The target is a DUF1273 domain-containing protein from Bacillota, and the sequence used here may be just one domain of it.

Target sequence: MLKLNNACCVLDYSFRKYDSFDAQEIGKIKTNFKGELEKLLKRENSVKFISGMNVGFEMFAAKIVLELKEQYKNIVFECALPDELQAVGWSEGDRESYYNILGKCDIENFISKKSYIDNMKKRNKYMLSSSKNVFIFTDIPNFLHNKADNMNSKDYIMIDTSL

The starting binder is an 85-residue minibinder: MSKKKVSLKELVEQLLEAMKKALEEDPDNENLENALNRLEEEGILGLLGLVFGNDEDFDEEDAREFVRAIAKKFGVELDEEEEEE

In silico complex, binder last:
């Protein structure tokens, strides 16, 4: 069956602090990510997009997916969460953004009902094992690109944040 | 000519020490501080596993390449070999 396990996910692998990017830099990153995701949306019957919803590029990507859902009917948006305590301790603005996105996603998936130290790792493992395409936001794209070329089970798409 | 490499553990220690020293010399460097916090919180193997999915998909040389990429990103020096030729 074509397209049955066709999912993609997002990884935030940028060492540069997210809020250090100015509006022009963020606009360039958004345009690049949106373009790459639209390529997938145009060639596939349906695309499941999975975000782990951490502060930074994971929630950034989630917001863009919500915008694209207004244009594309073939997106299923999943929030893959480690547990119910992910946003505890975040700023009010980040928590507000988090819950606003969760209220609009198609699937809210808790990896665990209890907060264990390795829930984030388990959540990331789920996202990778479920996905054929992986969007990596990163400021070390050359290293990751070289490693991705040796991995033939997934397509890694680099979104360069080293601007 | 030199073929003697320091251990991965020693290489990681060199990286973290160099980054800590760089942060002491530039304490307002939020990107370096963020990187250090992430490295200490998640560990080199934890961050590497994010790319590869699990421990079975990478080897020691992959970990060394990752350490080198971080060092290059932050402009810190590593002394893993004495000489090449």
């Amino acid at each position: 069956m074509l397209k049955l396990n066709n999912a993609c996910c997002v990884l935030d692998y940028s060492f540069r602090k997210y809020d250090s990017f100015d509006a022009q830099e963020i606009g360039k990153i958004k345009t690049n990510f949106k373009g790459e995701l639209e390529k997938l949306l145009k060639r596939e019957n349906s695309v499941k997009f999975i975000s782990g919803m951490n502060v930074g590029f994971e929630m950034f990507a989630a917001k863009i997916v919500l915008e694209l859902k207004e244009q594309y009917k073939n997106i299923v948006f999943e929030c893959a969460l480690p547990d119910e305590l992910q946003a505890v301790g975040w700023s009010e603005g980040d928590r507000e953004s988090y819950y606003n996105i969760l209220g609009k996603c198609d699937i809210e998936n808790f990896i665990s009902k209890k907060s264990y130290i390795d829930n984030m790792k388990k959540r990331n493992k789920y996202m990778l094992s479920s996905s054929k395409n992986v969007f990596i936001f990163t400021d070390i794209p050359n290293f990751l690109h070289n490693k991705a070329d040796n991995m033939n089970s997934k397509d890694y798409i680099m979104i360069d944040t080293s601007l | 000519m030199s073929k003697k490499k320091v251990s991965l553990k020693e290489l990681v220690e060199q990286l973290l020490e160099a980054m800590k020293k760089a942060l002491e010399e530039d304490p307002d460097n939020e990107n370096l501080e963020n990187a250090l916090n992430r490295l200490e919180e998640e560990g080199i193997l934890g961050l590497l596993g994010l790319v590869f999915g699990n421990d079975e998909d990478f080897d020691e040389e992959d970990a060394r390449e990752f350490v080198r990429a971080i060092a290059k990103k932050f402009g810190v020096e590593l002394d893993e070999e004495e000489e090449e030729e």

The site joins the target's strand residues L11, D12 and Y13, the following stretch from S14 to S20, and a helical face bearing F143, L144, K147 and M151. Target N124, L128, I136, D139, I140 and Y156 complete it. The binder meets this surface with helices 2, 3 and 4. All structures are computed, and every effect on binding reflects how a structure prediction model rates the interface, with nothing measured. Edits always refer to the binder, and the starting binder is the first working design.

The first candidate, E33I/F74Y, scores below the working design. Binder E33, in helix 2, has no stable contact, while F74, in helix 4, rests against target F15. Tyrosine adds a polar hydroxyl to that greasy contact, which may be unfavorable, but the model cannot place this candidate confidently.

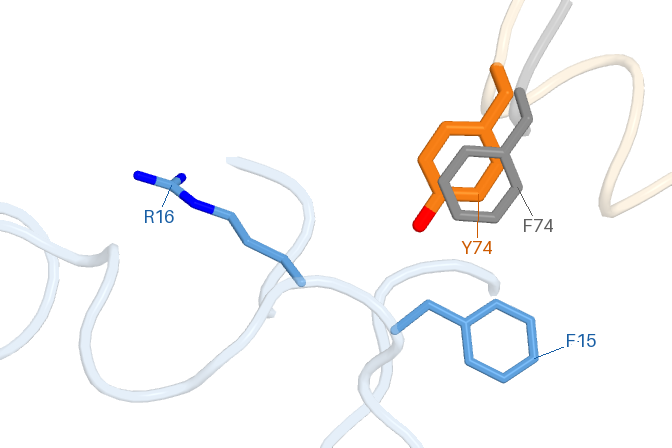
The F74Y edit near target F15 and R16, with the old side chain in gray, the new one in orange and target residues in blue. The close-ups each come from a single predicted structure, whose polar contacts are dashed; only those that persist from model to model count as bonds in the text.

With A35I/F52M/N54L, predicted affinity falls sharply. In the working design, A35 of helix 2 touches target F15, F52 of helix 3 lies against target K147 and M151, and the loop residue N54 is free. Crowding at 35 or losing the ring at 52 could matter, though no reliable pose is available to check either idea.

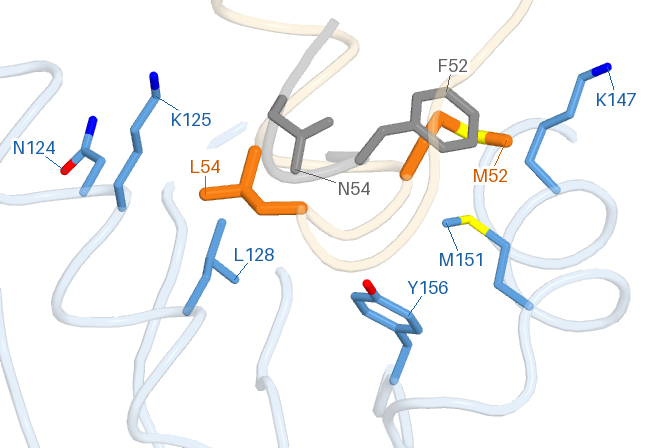
F52M and N54L with target N124, K125, L128, K147, M151 and Y156.

D62G/E65A leaves predicted binding essentially unchanged. Both helix 4 acids form salt bridges with target K147, and their small replacements make no lasting contact. The binder shifts, its R38 pairing with target D12 and its L39 reaching target F15. These gains may offset the lost bridges. The working design stays as it is.

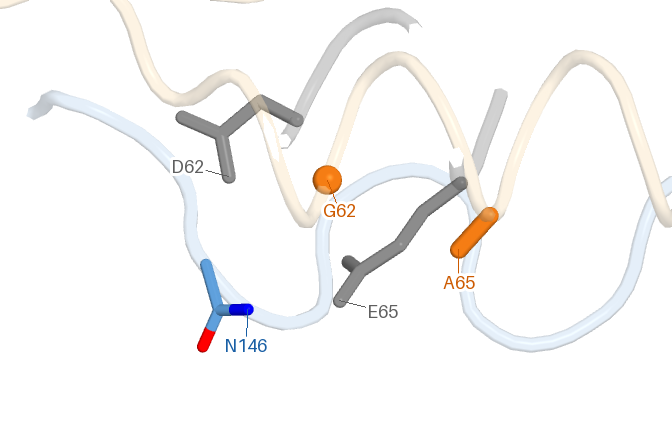
D62G and E65A near target N146, with the old binder laid onto the new pose.

Predicted binding is reduced for N31K/V51Y. Binder N31, in helix 2, lies against target R16 and hydrogen bonds to the backbone of target K17, so lysine would bring positive charge between two basic residues. V51, in helix 3, meets target Y13, where tyrosine may be too bulky. Both readings are tentative because the new pose is uncertain.

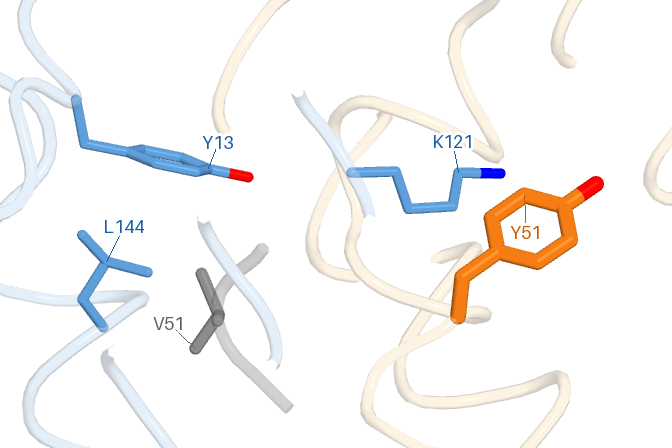
V51Y with target Y13, K121 and L144, the variant laid onto the earlier design's pose.

R38Y/L47D/D62E also scores below the working design. Binder R38, in helix 2, hydrogen bonds to the backbone of target D12 and S14. L47, in helix 3, covers target F15 and bonds through its own backbone to target Y13. Tyrosine cannot reproduce arginine's several donors, and aspartate puts charge beside an aromatic ring, whereas D62E keeps an acid for target K147. The model finds no dependable pose to distinguish these effects.

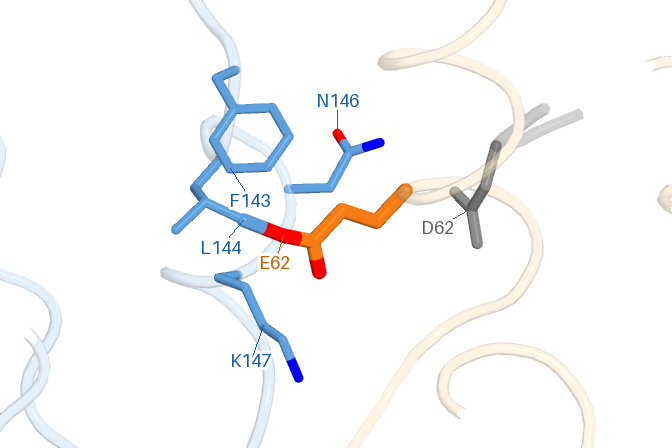
D62E with target F143, L144, N146 and K147.

For L48M/K73V, predicted affinity rises. In helix 3, leucine's packing against target F143 gives way to methionine's light touch on Y13 and F143. In helix 4, valine stays against target D139 but gives up lysine's salt bridge to it and the contact with I140. Elsewhere, binder N31 gains a hydrogen bond to target S20, A69 reaches target I140 and F58 meets target K147. The benefit may come from this resettling, and it cannot be assigned to either edit alone. Both are carried forward.

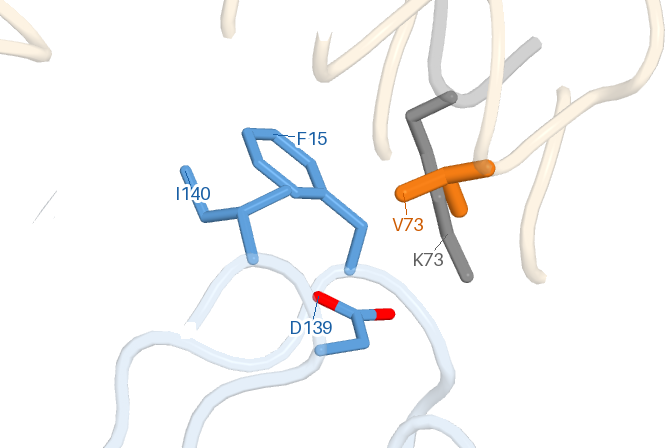
K73V with target F15, D139 and I140.

I44T/V51Q/V73M scores far below the new working design. Position 44, in helix 3, is out of contact either way. Binder V51 now packs against target Y13 and Y156 and makes a backbone hydrogen bond to Y156, and glutamine retains only the Y13 contact. M73 extends to target F15 and I140, yet binder A69 loses I140 and F66 loses target Y13. A longer, polar residue plausibly fits poorly at 51, although the other edits may contribute.

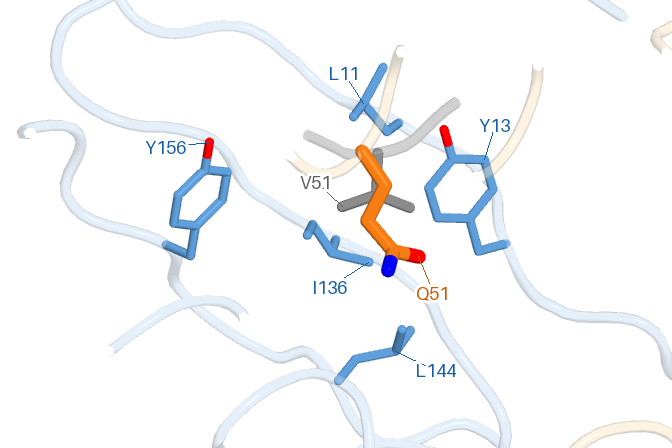
V51Q with target L11, Y13, I136, L144 and Y156.

Predicted binding is improved by N34H/N37K/F66I. In helix 2, histidine keeps asparagine's contact with target K17 and adds F15, while position 37 remains out of contact. In helix 4, isoleucine touches only target F143, where phenylalanine also reached Y13 and I140. Binder R38 regains its hydrogen bonds to the backbone of target D12 and S14, suggesting that helix 2 sits better. All three edits enter the working design.

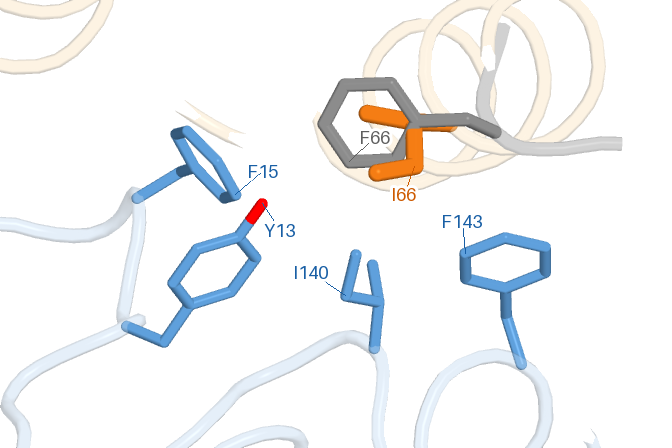
F66I with target Y13, F15, I140 and F143.

N31D/F52W scores about level with the working design and is not kept. Aspartate preserves asparagine's hydrogen bonds and adds a salt bridge to target R16. Tryptophan covers target K147 and M151 just as phenylalanine does, while binder H34 loses target F15. Both replacements appear tolerated, with no net gain from the extra charge and larger ring.

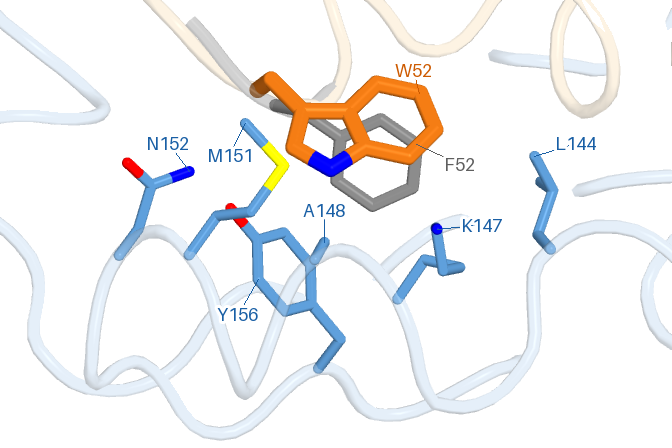
F52W with target L144, K147, A148, M151, N152 and Y156.

A35P/L50F brings a large fall in predicted affinity. Proline still touches target F15, and phenylalanine, in helix 3, keeps leucine's partners, target Y13 and N124. Nearby, however, binder H34 and R38 lose F15, and R38 loses its bond to the target S14 backbone. Proline lacks the amide hydrogen that a helix needs, so distortion of helix 2 is a reasonable, unproven explanation.

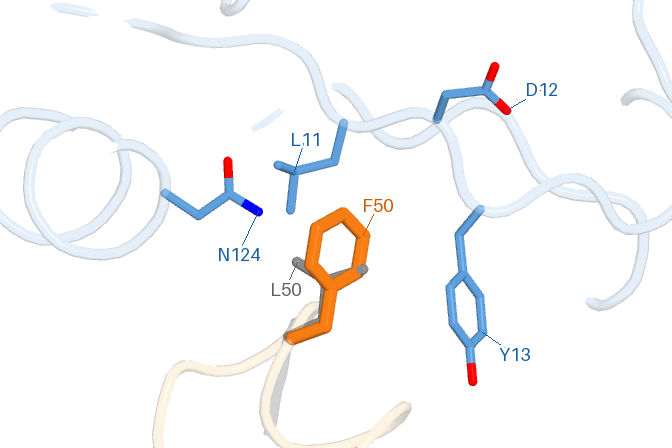
L50F with target L11, D12, Y13 and N124.

Next, E30K/L50N/E56R reduces predicted binding. Binder E30, in helix 2, only grazes target K17 and D19, and lysine grazes K17 alone. N50 trades leucine's packing on target Y13 and N124 for faint contact with L11 and L128, and loop position 56 stays unengaged. Replacing two acids with bases may be unfavorable at a site that carries several positive charges.

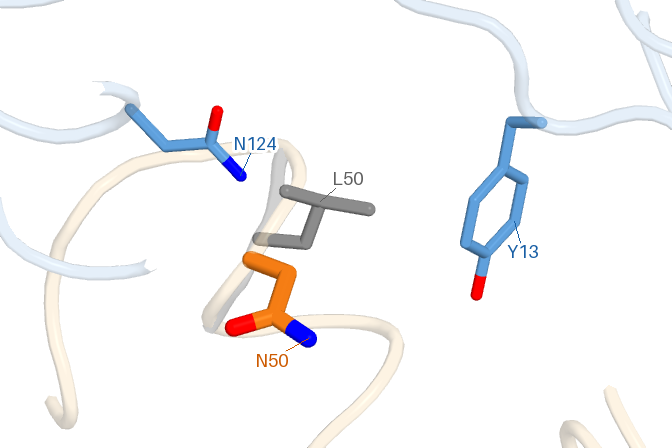
L50N with target Y13 and N124.

The candidate E30R/F74M scores below the working design. Arginine brushes target K17, methionine takes over phenylalanine's contact with target F15, and little else changes. The contacts do not explain the drop, though like-charge repulsion at 30 or the loss of ring packing at 74 could contribute.

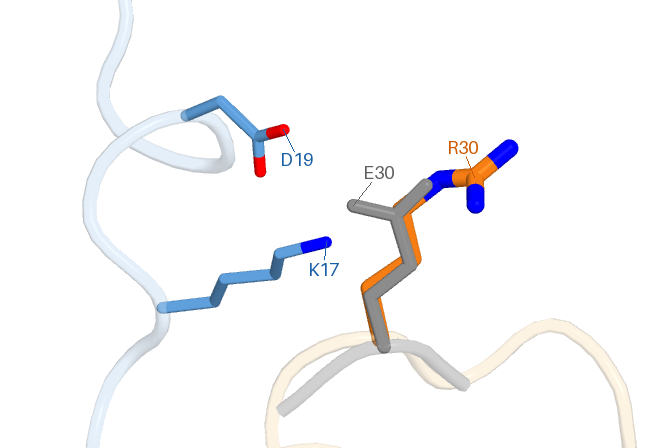
E30R with target K17 and D19.

Predicted affinity falls steeply with L47V/E65Q. Valine keeps leucine's packing against target Y13 but loses both the backbone hydrogen bond to it and the contact with F15. Glutamine lies against target F143 just as glutamate does. The visible damage is therefore at 47, where a shorter residue, branched close to the backbone, may seat helix 3 less well.

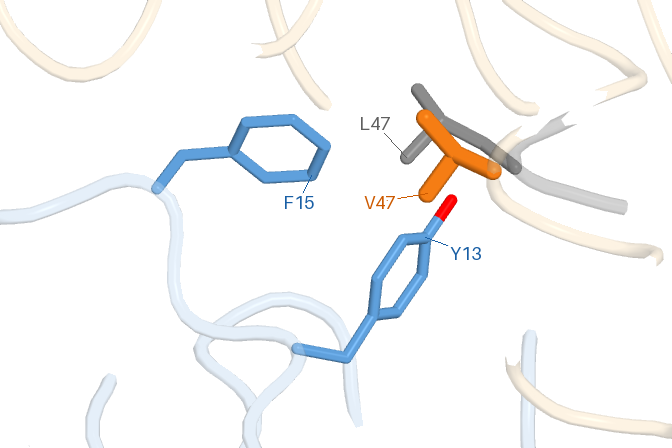
L47V with target Y13 and F15.

With N31D/V51Y, predicted binding is reduced. D31 again pairs with target R16. Tyrosine at 51 reaches target L11 and D12 as well as Y13, but loses valine's contact with L144 and its backbone bond to Y156. Binder L47 also loses its backbone bond to target Y13. Since N31D was tolerated earlier alongside F52W, the bulky tyrosine is the likelier cause.

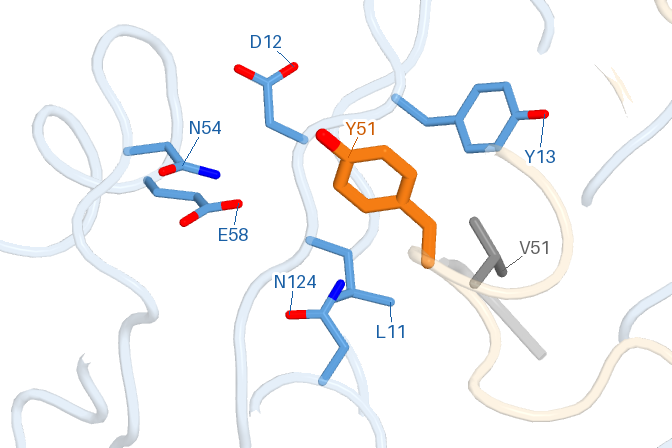
V51Y with target L11, D12, Y13, N54, E58 and N124, the old binder laid onto the new pose.

L50E/I66L scores above the working design. Glutamate only skims target L11, Y13, N124 and L128, replacing leucine's firmer packing, and L66 meets target F143 as isoleucine does. Binder M48 now packs against F143 and E65 recovers its salt bridge to target K147, while H34, A35 and R38 lose target F15. Leucine suits a helix better than isoleucine and may help settle helix 4, but the two edits are not tested separately. This becomes the working design.

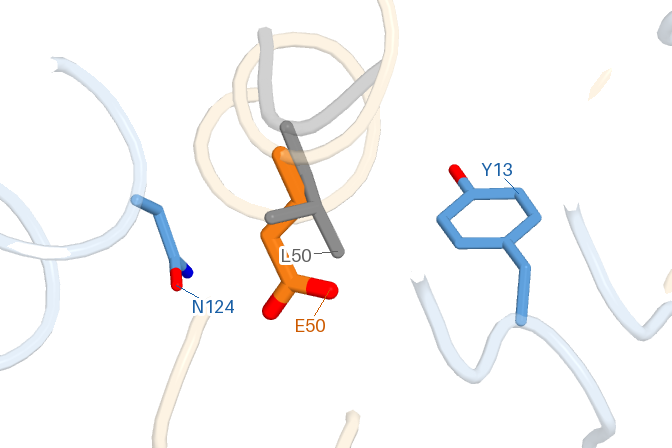
L50E with target Y13 and N124.

Predicted binding is about unchanged for N31D/E82D, which is set aside. Position 82, in a strand near the binder's end, contacts the target in neither form. D31 keeps asparagine's hydrogen bonds and adds the salt bridge to target R16, again without benefit. The cost of taking water away from the charges may cancel their attraction.

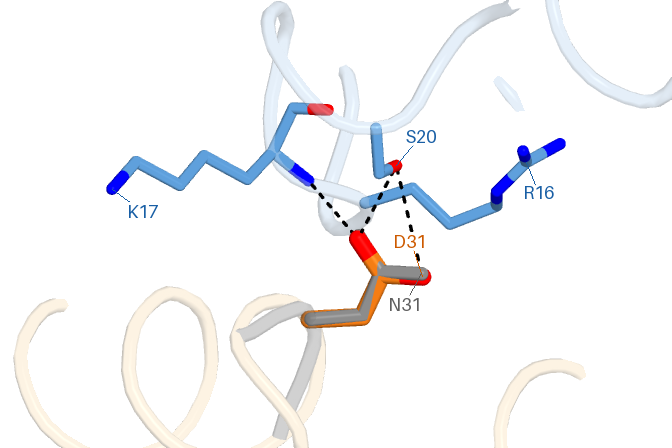
N31D with target R16, K17 and S20.

L47V/E50L/L66F scores far below the working design. This time V47 keeps the backbone bond to target Y13 and the F15 contact. L50 touches the target only lightly, like the glutamate it replaces, and F66 spreads from target F143 onto Y13, F15 and I140. These broader contacts do not account for the loss. The candidate undoes edits from two earlier gains and shares L47V with another large drop, so any of the three could matter.

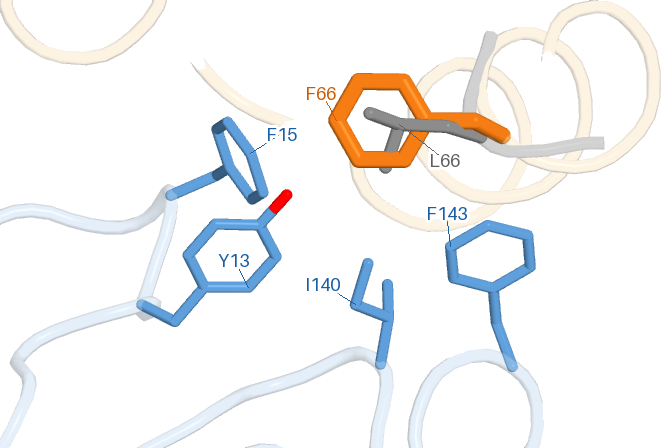
L66F with target Y13, F15, I140 and F143.

For N54S/E65K/I70N, predicted binding is greatly reduced. Binder N54 has no stable contact to lose. In helix 4, however, E65 pairs with target K147 and I70 rests on target F15, so the edits set lysine against lysine and a polar amide against an aromatic ring. Either could be costly, but the pose is too uncertain to tell.

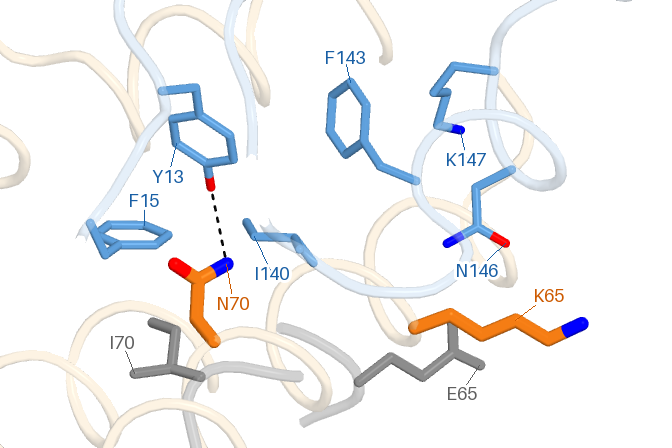
I70N and E65K with target Y13, F15, I140, F143, N146 and K147.

The best design overall comes from L50E/I66L and differs from the start by N34H/N37K/L48M/L50E/F66L/K73V. It scores far above the starting binder, and its interface is modelled with confidence.

Final sequence: MSKKKVSLKELVEQLLEAMKKALEEDPDNENLEHALKRLEEEGILGLMGEVFGNDEDFDEEDARELVRAIAKVFGVELDEEEEEE

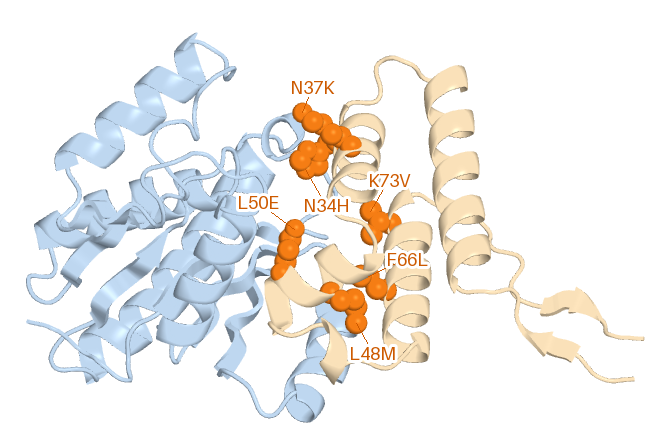
The final complex, with the target in pale blue, the binder in pale orange and side chains that differ from the start as orange spheres.

The predictions favor a binder that surrounds the target's aromatic residues with well-fitted nonpolar side chains. Binder L47, I70 and F74 cover target F15, and M48, L66 and A69 cover target F143. Compact V51 fits against target Y13 and L144, and the backbones of binder 47 and 51 hydrogen bond to target Y13 and Y156. Position 52 suits an aromatic ring over target K147 and M151. The higher-scoring designs have leucine or isoleucine at 66 and valine at 73, so broader packing is not always preferred.

Around this core, the predictions favor binder R38 for the backbone of target D12 and S14, asparagine or aspartate at 31 for target R16, K17 and S20, and H34 beside target K17. Binder D62 and E65 pair with target K147, though the starting design tolerates losing both, and position 50 accepts glutamate with little packing. Because edits come in groups, the cautions are inferences: avoid shortening or charging 47, larger or polar residues at 51, proline at 35, a polar residue at 70, replacing F74, and positive charge at 30, 31 or 65.